A helical glutamate sat at the centre of this site on a response regulator from Eubacteriales, with a methionine one turn along the helix and a patch of β-sheet nearby. The binder was a nanobody (VHH). All structures and binding effects here were computed rather than measured, and they may be mistaken.

Target sequence: MWNVIICDGDEPEREQLMGFVRQYFEEKKKDAQIAGCMDWPELEGMVKQSLPDVVIVAQNSVDGLNTITSARLLSRKIIWFSDLDFGVQAYRLCVPYFSTKPVTYQKMEQALTRFFEVSPWLGKT

Starting nanobody: QLQLVESGGGLVQAGGSMRLSCAASRNVINNYVGWHRQAPGKQRELVAKILGSYIRYADSVKGRFTISRDNTKNTVYLQMNSLKVEDTAVYYCAASLLYSERTYWGQGTQVTVSS

Folding the sequences together gives this model.
Amino acid sequence: MWNVIICDGDEPEREQLMGFVRQYFEEKKKDAQIAGCMDWPELEGMVKQSLPDVVIVAQNSVDGLNTITSARLLSRKIIWFSDLDFGVQAYRLCVPYFSTKPVTYQKMEQALTRFFEVSPWLGKT
Amino acid sequence: QLQLVESGGGLVQAGGSMRLSCAASRNVINNYVGWHRQAPGKQRELVAKILGSYIRYADSVKGRFTISRDNTKNTVYLQMNSLKVEDTAVYYCAASLLYSERTYWGQGTQVTVSS
């Protein structure tokens, strides 16, 4: 069972991203549970209650950067999507995956597959 | 499987105070727990929710309502101060697990604010 949290203040986009994640795990024939939140205070509360396997941050602009900076203190399995090119910041913060929007299924697949490579599926039985 | 029972509702004068209680049939410490309300002819709306130390209020009740919990009694409270006639509604307790799409609802308790 994989636990994924998606942090995005834009509800339509958050639902679209949740759909991509659901599709990915269905195609891999793995069980996943997906939760959404709108901002860092909610994300922090969720992570402190139960550490997820992956955190996806898709807040725009500086809100996303601020969330990533704080979230790195709680989890290393972070995917970051932004409307701005924060590639240099992502590199300096050692964020495992960063890409610009729009988020396509292909981008989501690439990001999640990275975590398959560093967290083998068999360790989740 | 999870049962929620609201209590504490009734009639109160505008400007008054009232405390609602929601008793859960089992531990809800890792759940979102919250209060929603539905006035006649209106859609049910969020009033307040709590998850651990995270709390969110609807704008219309900020500063007047306080949500809290007693985990030893599996009970969540809504303290309502400075009540207004527009606060008149059926108040529902709701709980959901962090990763679950399922929400458990109580039966509701009537709050009536008279002028």

In the starting model, binder Y32, K49 and Y54 surrounded that glutamate, target E42. Binder L51 and L98 met the methionine, target M46, while binder Y99 lay against the strands. Each variant was made from, and compared with, the best design up to that point, called the parent sequence.

## Variant 1: L51S+Y99M

Binder L51 in CDR2 rested against target M46 and Q49, and Y99 in CDR3 covered target N3, I5, Q33, I34 and A35. With serine and methionine in their places, the variant ranked worse. No reliable binding pose emerged. Both replacements gave up side-chain bulk, so either could have loosened the fit.

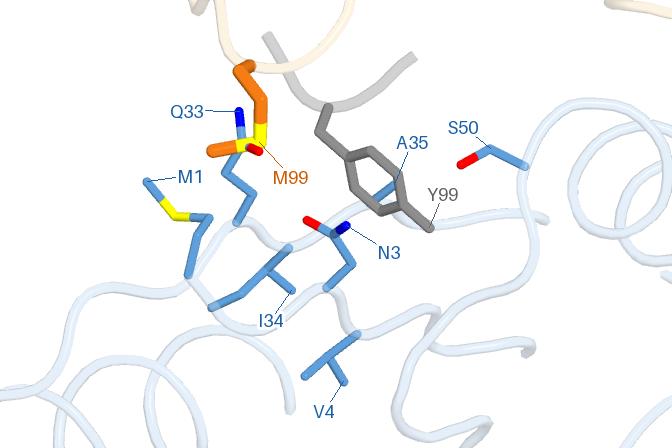
Y99M laid onto the parent pose near target N3, Q33, I34 and A35, with the old side chain gray, the new one orange and target residues blue. Dashes in these pictures mark polar contacts in a single prediction; the text goes by what most predictions agree on, which may be fewer bonds.

## Variant 2: N30L

Leucine replaced N30, a CDR1 residue that only grazed target Q49. The variant scored below the parent sequence and could not be placed with confidence. Leucine's side chain cannot form hydrogen bonds, which may have made it a poor neighbour for a glutamine.

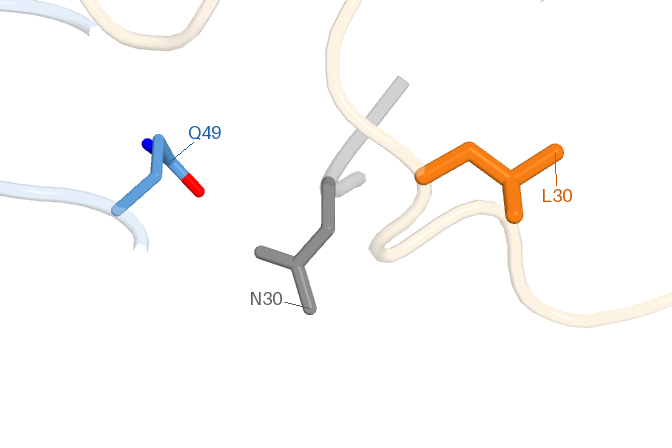
N30L beside target Q49.

## Variant 3: V33M+E101D

Binder V33 in CDR1 had no consistent contact with the target, and E101 in CDR3 just brushed target R22. Changing them to methionine and aspartate left the ranking about level, and neither replacement was kept. The new residues made no lasting contacts, which probably explained the indifference.

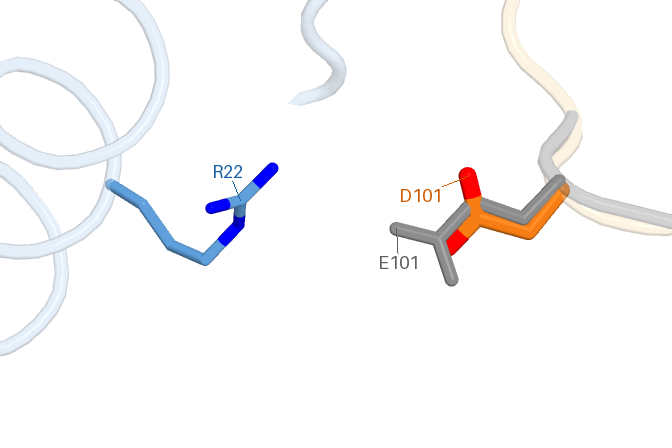
E101D beside target R22.

## Variant 4: K49H+L51W

In CDR2, histidine replaced K49, which formed a salt bridge with target E42, and tryptophan replaced L51, which touched target M46 and Q49. The modelled interface deteriorated sharply, leaving no dependable pose. Histidine is shorter than lysine and mostly neutral, while tryptophan may have crowded the helix. Their effects could not be separated.

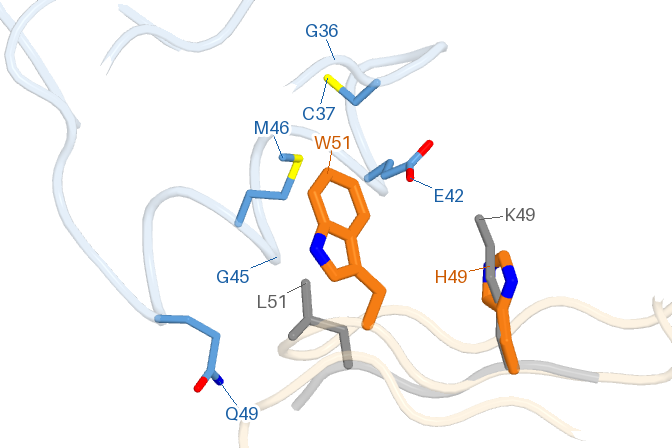
K49H+L51W superimposed on the parent pose, with target E42, G45, M46 and Q49.

## Variant 5: Y54F

This replacement removed the hydroxyl from Y54 in CDR2, whose ring leaned on target P41 and E42. The variant ranked better and became the parent sequence.

F54 kept both contacts. Elsewhere, binder R56 gained salt bridges to target D39 and E42, and binder N30 gained a hydrogen bond to target Q49. The ring seemed to be the useful part, and losing the hydroxyl may have let the loops settle more favorably.

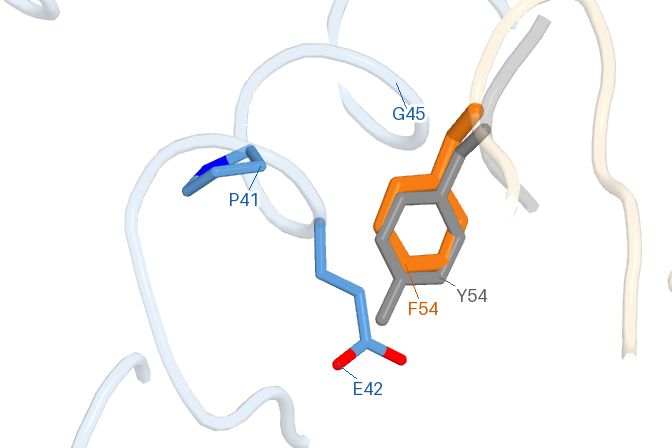
Y54F with target P41, E42 and G45.

## Variant 6: F54K

Lysine took the place of the binder ring lying against target P41 and E42. This variant was expected to be a much weaker binder, and its pose was uncertain. A positive charge can look attractive beside a glutamate, but a flexible lysine probably could not supply the flat nonpolar face that suits a proline.

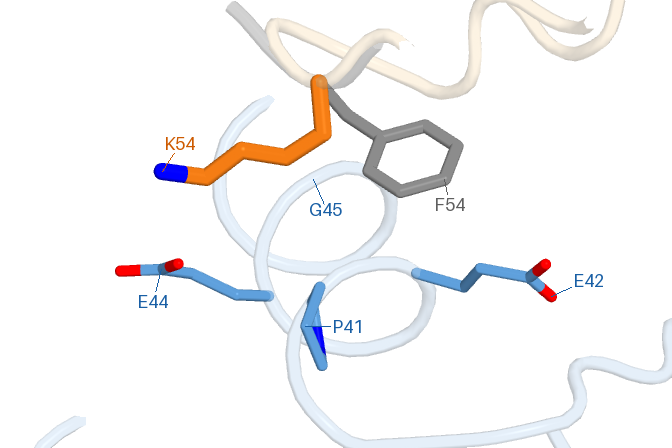
F54K with target P41, E42, E44 and G45.

## Variant 7: Y32H

Y32 in CDR1, hydrogen-bonded to target E42, became histidine. The variant scored far below the parent sequence.

H32 still bonded to target E42 and also touched M46. Binder Y99 gained a backbone hydrogen bond to target Q33, while binder N30 lost its bond to target Q49. These contacts did not explain so large a drop, though the smaller, more polar ring may have fitted less well.

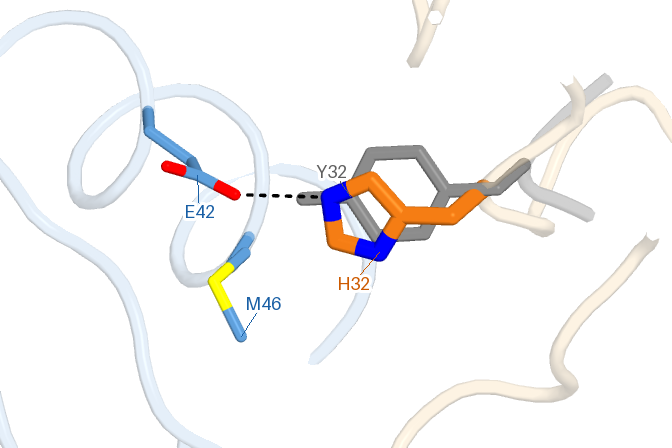
Y32H with target E42 and M46.

## Variant 8: F54E+Y99R

Two binder aromatics were exchanged for charged residues: F54, against target P41 and E42, and Y99, across the target strands. The variant ranked far worse, with no convincing pose. Glutamate may have been repelled by target E42, and arginine may have suited the partly nonpolar strands poorly, but neither was tested alone.

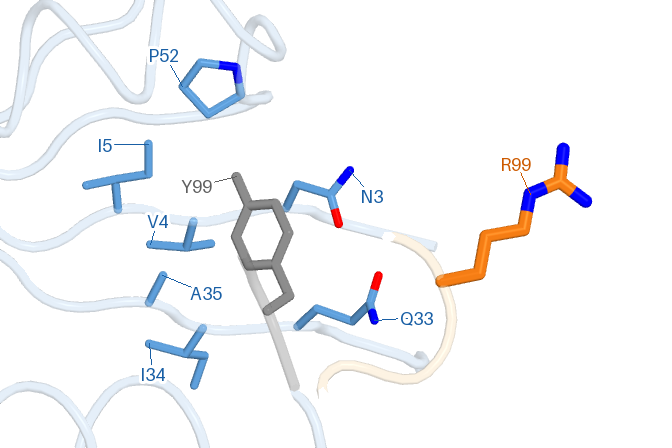
Y99R overlaid on the parent pose, with target N3, I5, Q33, I34 and A35.

## Variant 9: L98I

L98 in CDR3, which contacted target M46, was replaced by its isomer isoleucine. The modelled interface improved, and the replacement was carried forward with Y54F.

I98 reached target Q49 as well as M46, although binder N30 lost its hydrogen bond to Q49. Branching closer to the backbone may have matched the helix surface better while keeping the position hydrophobic.

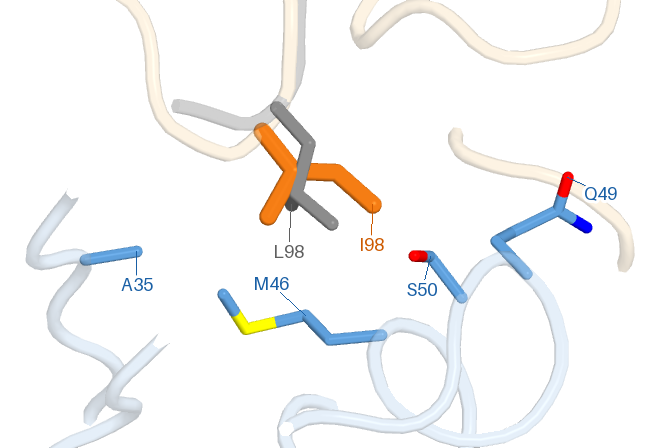
L98I with target A35, M46, Q49 and S50.

## Variant 10: R56K+Y99Q

Lysine replaced R56 in CDR2, which bridged target D39 and E42, and glutamine replaced Y99 on the target strands. The pair scored far below the parent sequence, and no trustworthy pose was found. Lysine keeps the charge but spans two carboxylates less readily than arginine, and glutamine lacks a ring. Either loss could have been responsible.

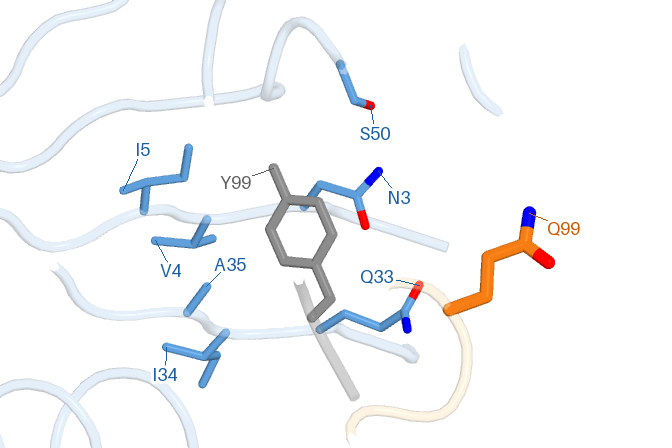
Y99Q laid onto the parent pose, with target N3, I5, Q33, I34 and A35.

## Variant 11: L51N

Binder L51, next to target M46 and Q49, was changed to asparagine. The variant was expected to be a far weaker binder and had no well-defined pose. Since the two side chains are similar in size, the likely problem was a polar amide where the methionine favored a hydrocarbon partner.

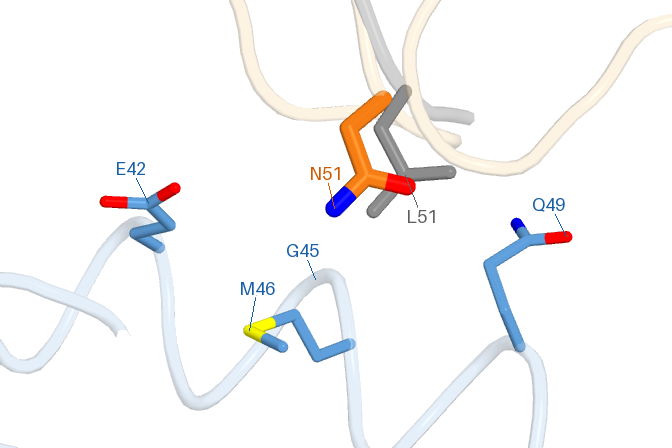
L51N superimposed on the parent pose, with target E42, G45, M46 and Q49.

## Variant 12: R56M+I98V

Methionine replaced binder R56, the partner of target D39 and E42, while valine replaced binder I98 against target M46 and Q49. This combination ranked far worse and could not be positioned reliably. Methionine cannot form salt bridges and valine has less reach than isoleucine, so both may have contributed.

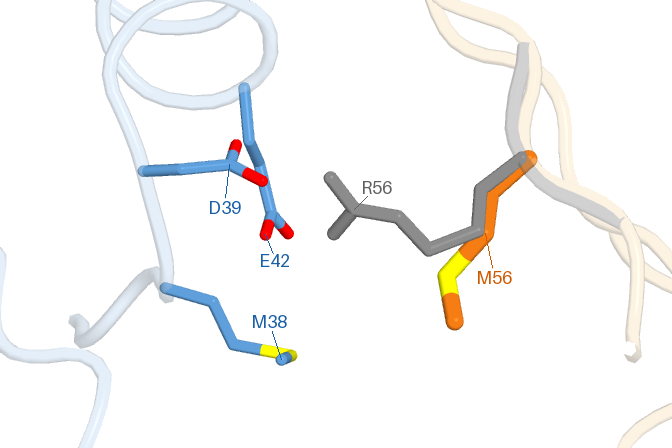
R56M overlaid on the parent pose, with target M38, D39 and E42.

## Variant 13: Y32F

In the parent sequence, Y32 both pressed against target E42 and hydrogen-bonded to it. Phenylalanine in its place scored about the same, so tyrosine stayed. F32 lacked the hydrogen bond and lay against target M46 instead, suggesting that the hydroxyl was dispensable or that the new packing made up for it.

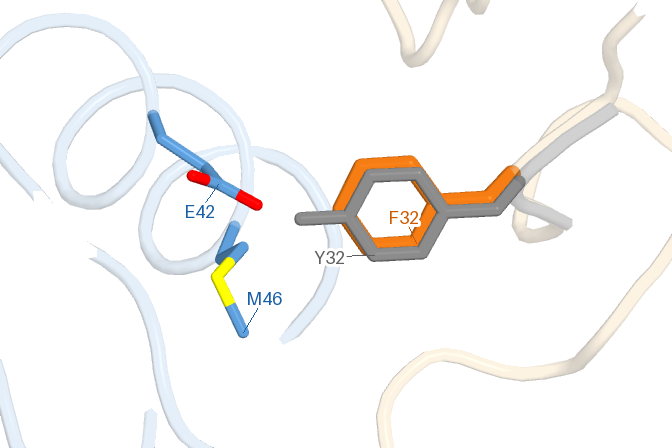
Y32F with target E42 and M46.

## Variant 14: Y32R

The same binder tyrosine beside target E42 became arginine. The variant ranked worse.

R32 formed a salt bridge with target E42, bonded to the backbone of G36 and touched M46. Binder Y99 left target A35, gaining contact with S50 and P52 and a hydrogen bond to the S50 backbone. The added contacts did not account for the result. Together with the histidine and phenylalanine variants, it suggested that position 32 preferred a largely nonpolar six-membered ring.

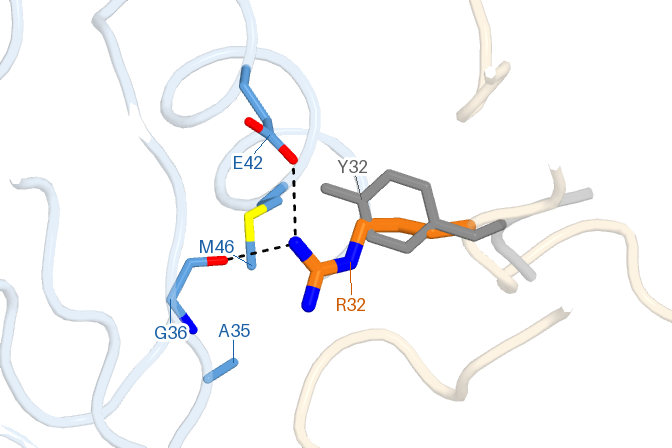
Y32R with target A35, G36, E42 and M46.

## Variant 15: L97G+I98M

In CDR3, glycine replaced L97, which had no persistent target contact, and methionine replaced I98, which touched target M46 and Q49. The variant scored above the parent sequence and took its place.

G97 made no steady contact either, and M98 rested on target M46. Target Q49 now formed hydrogen bonds with binder N30 and the backbone of binder I29. A more flexible loop or an unbranched side chain may have given CDR1 better access, but neither replacement could be credited alone.

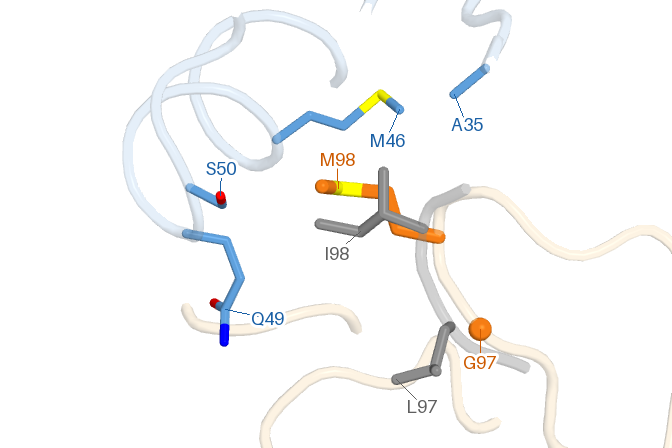
L97G+I98M with target A35, M46, Q49 and S50.

## Variant 16: Y32D+K49L

Binder Y32 and K49 held target E42 by a hydrogen bond and a salt bridge, respectively. With aspartate and leucine in their places, the modelled interface deteriorated greatly.

The nanobody adopted a different pose, with D32 forming a salt bridge to target R76 and L49 touching target L74. Removing two partners of E42 while bringing in a like charge probably made the original arrangement unfavorable.

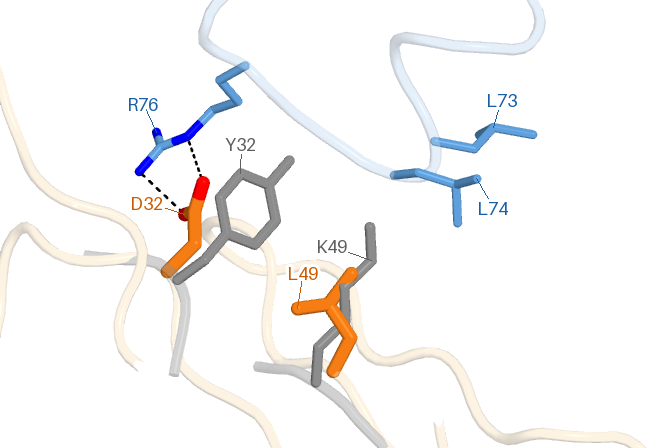
Y32D+K49L with target L73, L74 and R76, the parent binder laid onto the new pose.

## The best design and what the predictions favored

Variant 15 was the best overall and ranked far better than the starting nanobody, from which it differed by Y54F+L97G+L98M. Its interface was predicted with confidence.

Final nanobody: QLQLVESGGGLVQAGGSMRLSCAASRNVINNYVGWHRQAPGKQRELVAKILGSFIRYADSVKGRFTISRDNTKNTVYLQMNSLKVEDTAVYYCAASGMYSERTYWGQGTQVTVSS

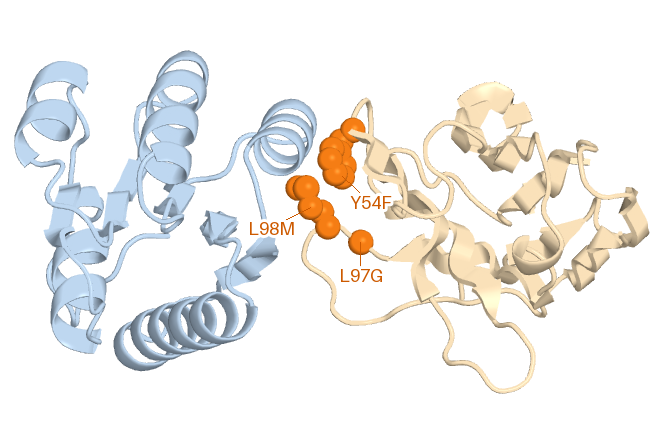
The whole final complex, with the target pale blue, the binder pale orange and side chains that differ from the start as orange spheres.

Around target E42, the predictions favored two aromatic rings and two positive charges. Binder position 54 did best with phenylalanine against target P41, and position 32 accepted tyrosine or phenylalanine. Binder K49 paired with target E42, and R56 with both D39 and E42. Those two looked worth keeping, although they were only replaced alongside other residues.

Against target M46, the predictions favored hydrophobic binder residues: leucine at 51, and at 98 either isoleucine or, better still, methionine combined with G97. Binder N30 offered a polar partner to target Q49. Binder Y99 covered the strands, and every variant lacking it ranked lower, though each also carried a second replacement.

The changes to avoid, by these predictions, were a charge at binder position 54, histidine or a charge at 32, a small polar residue at 51 and leucine at 30. Even beside the target's glutamate, a well-seated ring fared better than an extra positive charge.